The target was the transcriptional regulatory protein TcrA from Lactobacillus helveticus, in a construct that may represent a single domain. The site considered here was a largely helical surface with adjoining loops, and the binder was a 117-residue nanobody (VHH).

Target sequence: MTKPFSLKELLTRLRSKERRQDDFTPNEVSIGDVILNVSEQELVSHNSIRLNGQETQLMDYFILNEGKELSTEELLSHVWKNDEDANSDVVWIYVSYLRQKLQSIQSTITIDGIKGGNYQLVK

Starting nanobody sequence: QVQLQESGGGLVQAGGSLRLSCAASGSSISDYIMGWYRQAPGKQRELVAVINSEMTIYADSVKGRFTISRDNAKNTVYLQMDSLRPEDTAVYYCNALGGYDSTKRYWGQGTQVTVSS

Predicted structure:
Amino acid sequence: MTKPFSLKELLTRLRSKERRQDDFTPNEVSIGDVILNVSEQELVSHNSIRLNGQETQLMDYFILNEGKELSTEELLSHVWKNDEDANSDVVWIYVSYLRQKLQSIQSTITIDGIKGGNYQLVK
Amino acid sequence: QVQLQESGGGLVQAGGSLRLSCAASGSSISDYIMGWYRQAPGKQRELVAVINSEMTIYADSVKGRFTISRDNAKNTVYLQMDSLRPEDTAVYYCNALGGYDSTKRYWGQGTQVTVSS
Repeated sequence: MTKPFSLKELLTRLRSKERRQDDFTPNEVSIGDVILNVSEQELVSHNSIRLNGQETQLMDYFILNEGKELSTEELLSHVWKNDEDANSDVVWIYVSYLRQKLQSIQSTITIDGIKGGNYQLVK
Repeated sequence: QVQLQESGGGLVQAGGSLRLSCAASGSSISDYIMGWYRQAPGKQRELVAVINSEMTIYADSVKGRFTISRDNAKNTVYLQMDSLRPEDTAVYYCNALGGYDSTKRYWGQGTQVTVSS
């Protein structure tokens, strides 16, 4: 489920982050036209959508590693480190939901990769 | 926190159809990624299909033959299996993933599906 953000509102948030350092947006990270609010579990671009905790952690890891190809094994060890039952299917499921959510908020950001392979966040 | 009970398994001829149900209690299925997995004798458990409020995902081996659906009012998830093949023979498990604890997975006890030629 999405709610609308105007382009002006998105740009205002991005400019505020650049000028204010950390005073107003703890645990926000950004890439391209996307803001992830980790504490609120919210992904924001032209619209916004809620994430669950695991989606939030996965998206955060992608943003922190922008430009890097991340293997399924690396994602399992860092994002699912406390879940010994997680496997390549779980990574693919969550990547697939993030892809849908990025599209639903009309972001230009995508995630490249095939099931069981390497994934990369692409601007 | 969620308990899952599968039903609808049985013996069916190849080419036939079967519908599995997964009744959930203790929590709403709308809070989870709900799914079906299967395990054939001597094989690892494999993903069949998952559903949340926004999309479905199917294993390649079942695309076009199986349909996952849910009824939030009955707190129940379904797997419609059409054009069944002997290789679909397995114990089918219902699964809930994600909820309030995004690392938790909850499993049903399984229901046997046997497809004879």

On the target, the site comprised G53, E55, D89, V90, W92, I93, Y94, S96, Y97, Q100 and K101 in helices, together with N52, W80, D83, D85, A86 and N87 in loops. Residues were numbered sequentially along each chain, without an antibody numbering scheme.

All structures and binding outcomes were computational predictions, and none was measured experimentally. At each step, a script introduced one mutation into the template, meaning the best design up to that point. The first template was the starting nanobody, which could not be placed on the target with confidence.

## Step 1: I51P

The CDR2 mutation I51P appeared to lower predicted affinity for the target. Neither design had a reliable binding geometry, so the comparison was uncertain and contacts could not explain it. Proline removes a backbone hydrogen-bond donor and restricts the chain, which may have been unfavorable at the base of this loop. The mutation was not kept.

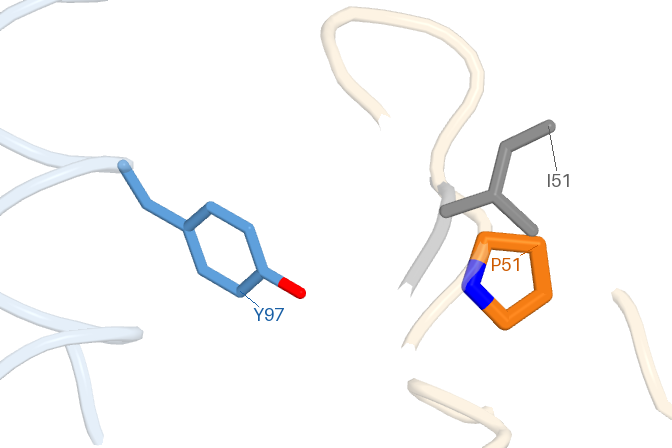
Close-up of binder mutation I51P near target Y97, with the old side chain in gray, the new one in orange and the target in blue. Here and below, any dashes link polar atoms that lie close in one sampled model; only those that persist from model to model count as bonds in the text.

## Step 2: T56I

The T56I variant, also in CDR2, was predicted to be a weaker binder than the template. The mutation replaced a hydroxyl with hydrocarbon while preserving the branch near the backbone. Placement on the target was uncertain both before and after, so the decline could not be traced to an interaction. Threonine was retained.

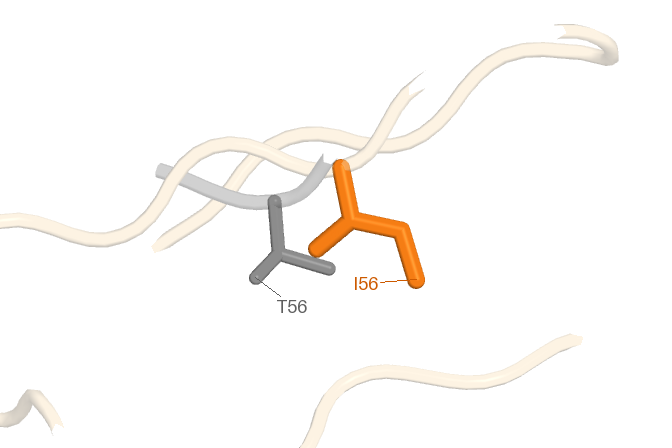
Close-up of binder mutation T56I, with no target residue near enough to be drawn.

## Step 3: I51L

With I51L in CDR2, the computed affinity fell. Again, neither complex was reliable enough to assign contacts. Leucine matches isoleucine in size and hydrophobicity but branches farther from the backbone. Taken with the proline result, this tentatively suggested a preference for the shape of isoleucine, which stayed in the template.

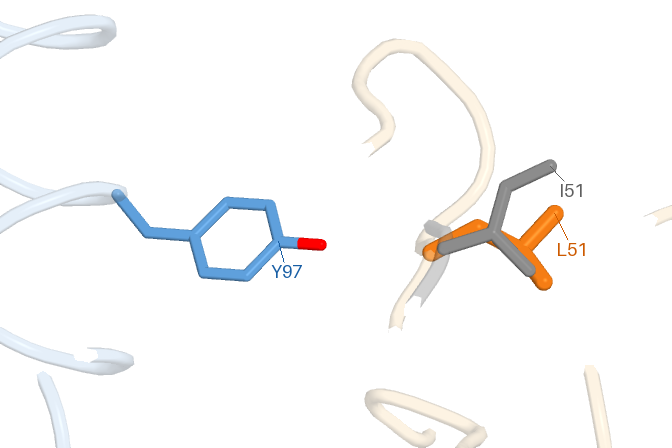
Close-up of binder mutation I51L near target Y97.

## Step 4: R105Q

The CDR3 mutation R105Q appeared to raise predicted affinity. The nanobody, previously without a well-defined position, now adopted one in which Q105 lay in marginal contact with target D85, N87 and V90. Such light contacts did not account for the gain, and simple charge matching would have favored arginine near an aspartate. The shorter, neutral glutamine may have been easier to accommodate at this edge of the site. The variant became the template.

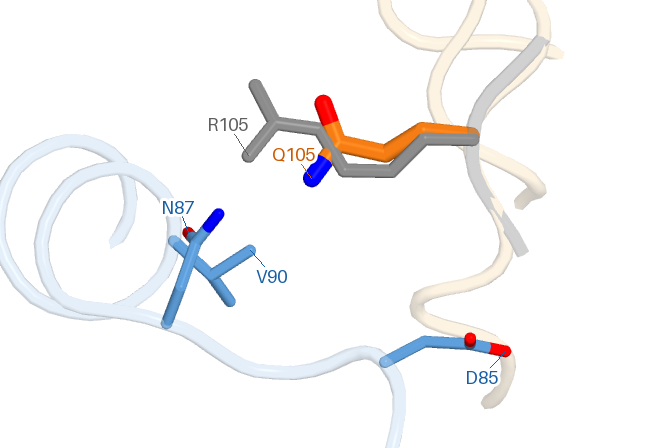
Close-up of binder mutation R105Q with target D85, N87 and V90, shown with the two designs superposed.

## Step 5: I57V

Set against the template, the CDR2 variant I57V was a stronger binder in the prediction. Binder I57 had rested against target W92, S96 and Y97, and valine kept the same partners. Valine is one carbon smaller but still hydrophobic and branched, so it may have fitted more comfortably beside the aromatic rings. The mutation was carried forward.

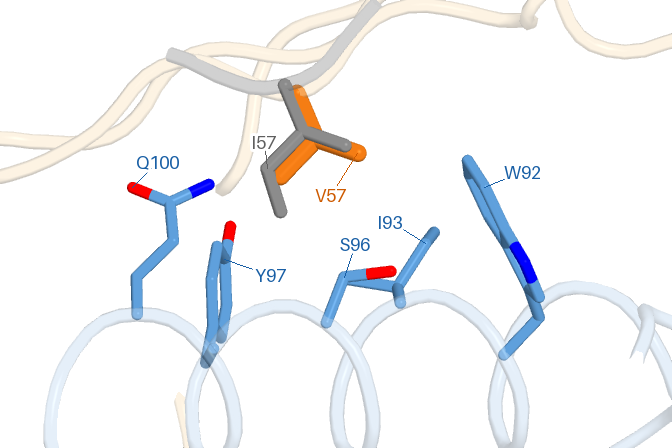
Close-up of binder mutation I57V with target W92, I93, S96, Y97 and Q100.

## Step 6: G99K

With G99K in CDR3, the modelled affinity fell sharply. Binder G99 had only grazed target Y94, whereas the lysine variant could no longer be positioned reliably on the target. A long, charged side chain may have been hard to accommodate there, or may have altered the loop, although no specific clash was established. The template was unchanged.

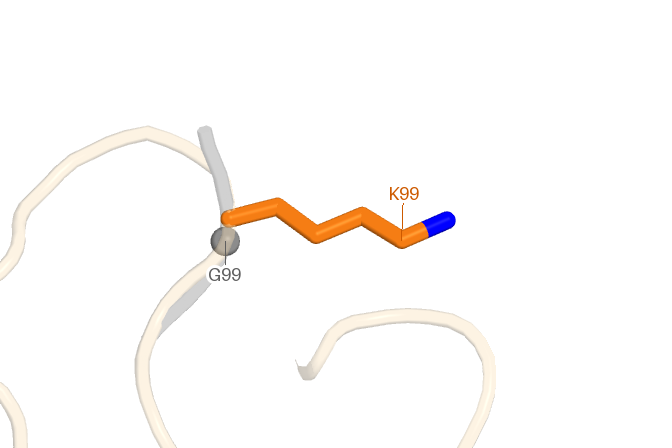
Close-up of binder mutation G99K with the two designs superposed and no target residue near enough to be drawn.

## Step 7: G99S

At the same CDR3 position, G99S appeared to increase predicted affinity. Like glycine, serine made only glancing contact with target Y94, so no new interaction explained the improvement. One possibility was that a small polar side chain limited the flexibility of the loop while adding little bulk. S99 was incorporated into the template.

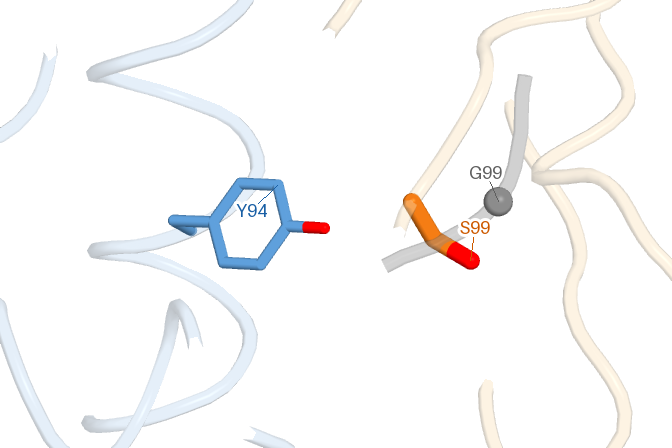
Close-up of binder mutation G99S with target Y94.

## Step 8: M55S

The CDR2 variant M55S was computed to be a much weaker binder than the template. Binder M55 had lain against target Y97, Q100 and K101, and with serine the binding geometry became uncertain. The flexible, nonpolar methionine side chain is well suited to covering an aromatic ring and the aliphatic portions of glutamine and lysine. Serine was probably too short and polar to do the same, and methionine was retained.

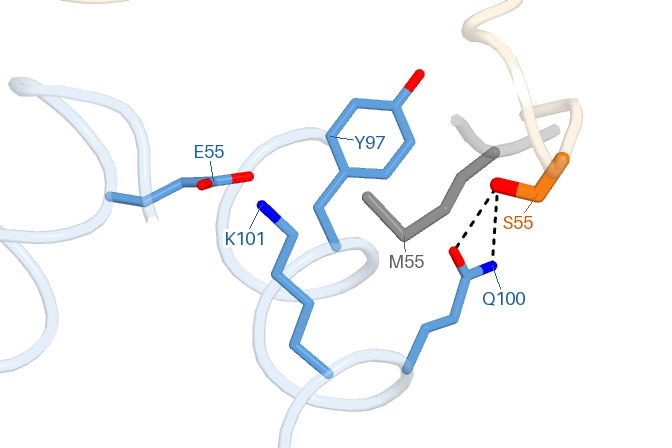
Close-up of binder mutation M55S with target E55, Y97, Q100 and K101.

## Step 9: L97F

With L97F in CDR3, the predicted affinity declined. Leucine and phenylalanine both made hydrophobic contact with target V90, but the variant lost a hydrogen bond elsewhere in the loop, between binder T103 and target D83. The larger, rigid ring may have shifted CDR3 enough to disturb that bond without gaining a new partner of its own. The mutation was discarded.

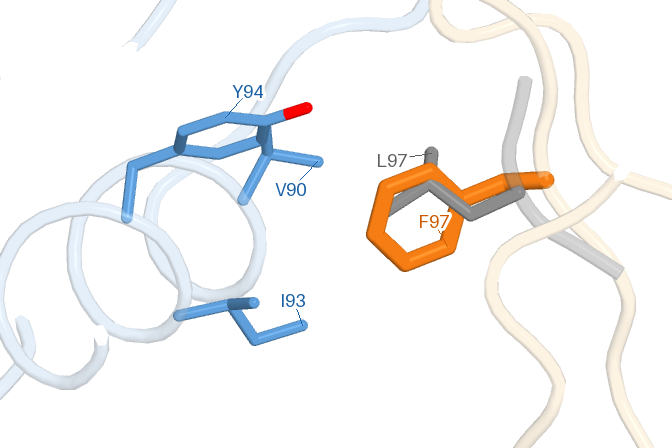
Close-up of binder mutation L97F with target V90, I93 and Y94.

## Step 10: S99I

The CDR3 mutation S99I appeared to leave predicted affinity far lower. Serine had just reached target Y94, while the isoleucine variant lacked a dependable placement on the target. Lysine had been similarly disruptive, so charge could not be the whole explanation at this position. Both side chains may have demanded more room than the loop readily offered. Serine was kept.

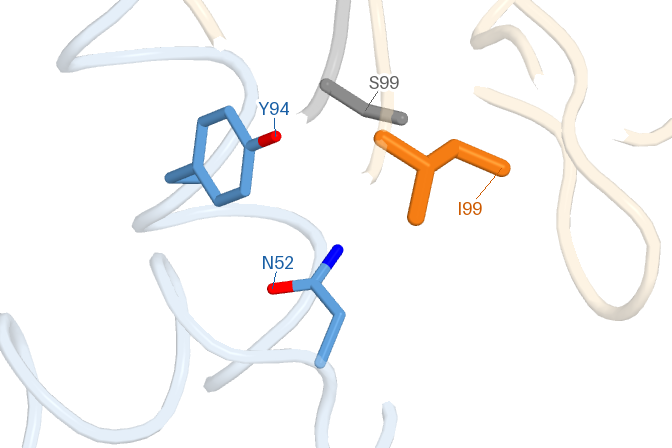
Close-up of binder mutation S99I with target N52 and Y94.

## Step 11: D101G

Relative to the template, the CDR3 variant D101G was predicted to be a much stronger binder. Binder D101 had been in slight contact with target D83, as was the glycine that replaced it. The mutation removed a negative charge near an acidic target loop containing D83 and D85, which plausibly relieved repulsion. Glycine may also have let CDR3 turn more easily, and this step could not separate the two effects. The variant became the new template.

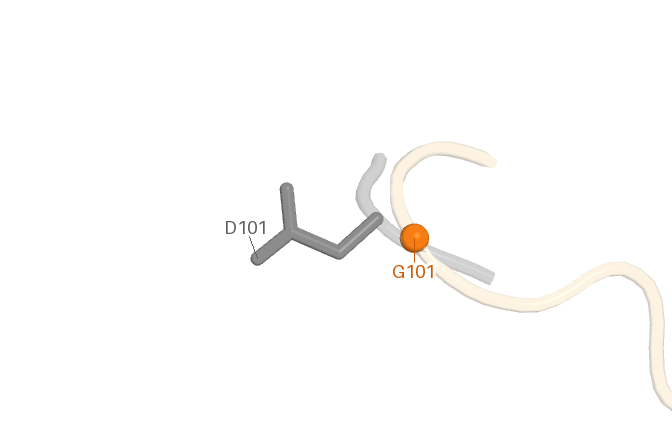
Close-up of binder mutation D101G, with no target residue near enough to be drawn.

## Step 12: T56E

With T56E in CDR2, the computed affinity stayed about where it was. Both threonine and glutamate formed a hydrogen bond to target Q100 through the binder backbone, which likely explained why the side chain could be exchanged. The earlier decline with isoleucine might indicate a preference for polar residues, but it came from an uncertain complex. T56 remained in the template.

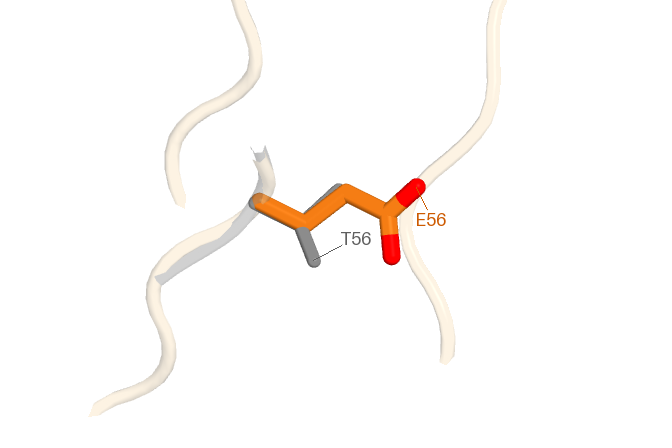
Close-up of binder mutation T56E, with no target residue near enough to be drawn.

## Step 13: I33M

The CDR1 mutation I33M appeared to reduce predicted affinity substantially. Binder I33 had been seated against target Y94 and Y97, and methionine left the complex poorly defined. Since both residues are nonpolar, shape was the likelier cause: compact, branched isoleucine may have fitted the tyrosines in a way that a longer, more mobile chain could not. The mutation was not adopted.

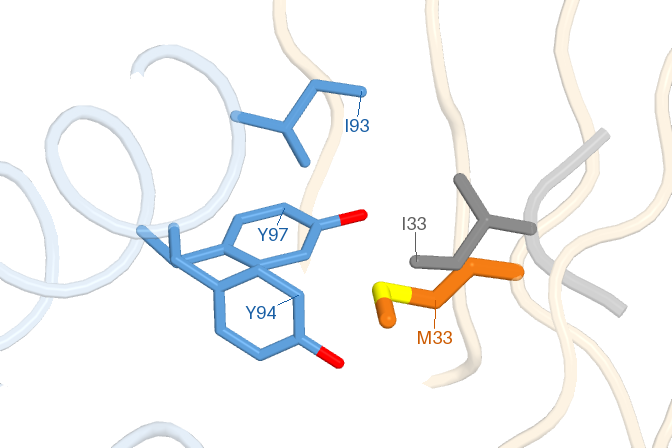
Close-up of binder mutation I33M with target I93, Y94 and Y97.

## Step 14: Y100F

The CDR3 variant Y100F was roughly equivalent to the template in predicted binding. Binder Y100 had leaned against target N52, whereas phenylalanine, which lacks the hydroxyl, made no persistent contact with the target. The interaction with N52 therefore seemed to contribute little. With no gain from the change, tyrosine was retained.

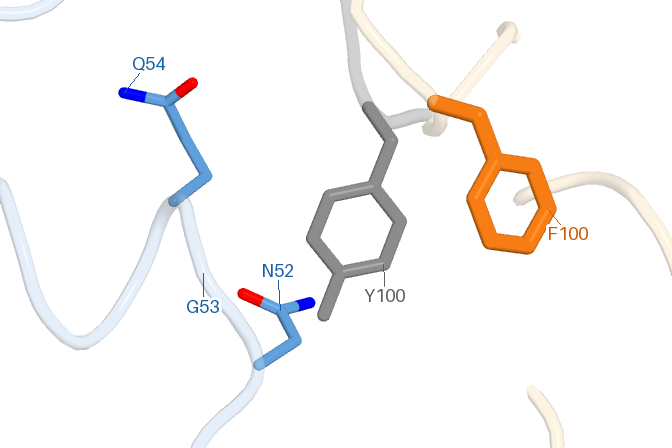
Close-up of binder mutation Y100F with target N52, G53 and Q54.

## Step 15: S99Y

With S99Y in CDR3, the modelled affinity fell. Tyrosine kept the light contact with target Y94 and also brushed target N52. Elsewhere, binder Y37 came to rest against target D89, and binder E54 no longer lay close to the like-charged target E55. These apparently favorable changes did not explain the decline, but suggested that the nanobody had shifted to accommodate the ring. Tyrosine was less damaging than lysine or isoleucine had been in earlier templates, so size alone did not set the penalty. S99 was kept.

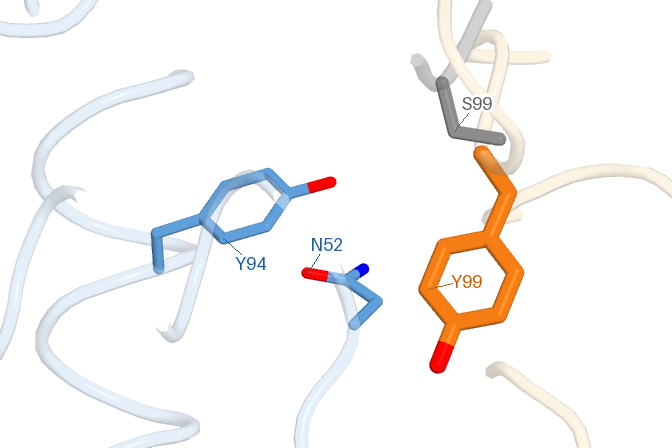
Close-up of binder mutation S99Y with target N52 and Y94.

## Step 16: Y100S

The CDR3 mutation Y100S appeared to leave predicted affinity essentially unchanged. Serine, like phenylalanine, failed to maintain the contact that tyrosine had made with target N52. Because even the ring could be removed at no evident cost, binder position 100 was probably peripheral to the interface. The template was left as it was.

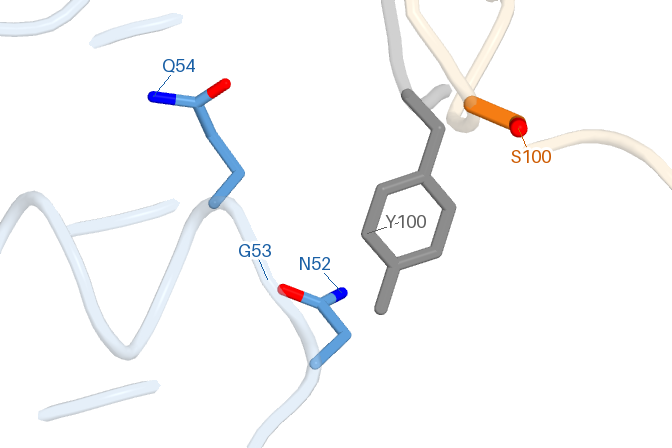
Close-up of binder mutation Y100S with target N52, G53 and Q54.

## Final design and preferences of the site

The best design was the one obtained at step 11, carrying I57V, G99S, D101G and R105Q. It was predicted to bind far more strongly than the starting nanobody, and its interface was modelled with confidence.

Final nanobody sequence: QVQLQESGGGLVQAGGSLRLSCAASGSSISDYIMGWYRQAPGKQRELVAVINSEMTVYADSVKGRFTISRDNAKNTVYLQMDSLRPEDTAVYYCNALGSYGSTKQYWGQGTQVTVSS

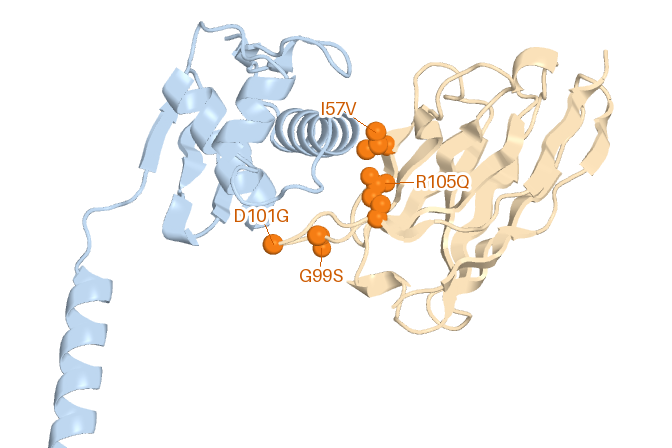
The whole final complex, with the target in pale blue, the binder in pale orange and side chains that differ from the start as orange spheres.

The predictions favored closely fitted nonpolar side chains over the target's aromatic and hydrophobic helical face. The preferred binder residues were a branched isoleucine at 33 against Y94 and Y97, a long methionine at 55 against Y97, Q100 and K101, a compact valine at 57 against W92, S96 and Y97, and leucine at 97 against V90. Binder L47, from the framework, covered target W92 and I93, and binder V50 also met I93, although neither position was varied.

Polar interactions bordered this core. Binder N52 hydrogen-bonded to target Y97, and the binder backbone at 56 to target Q100. Binder T103 lay against target D83 and V90, with hydrogen bonds to D83 and the backbone of A86. Binder E54 formed a salt bridge with target K101 despite lying near target E55. The side chains at 52, 54 and 103 were not tested by mutation.

In CDR3, the predictions favored a small serine at 99, glycine at 101 and neutral glutamine at 105, while position 100 was tolerant. They argued against an acidic residue at 101 near target D83, large side chains at 99, an aromatic ring at 97, and exchanging I33 for a flexible chain or M55 for a short polar one.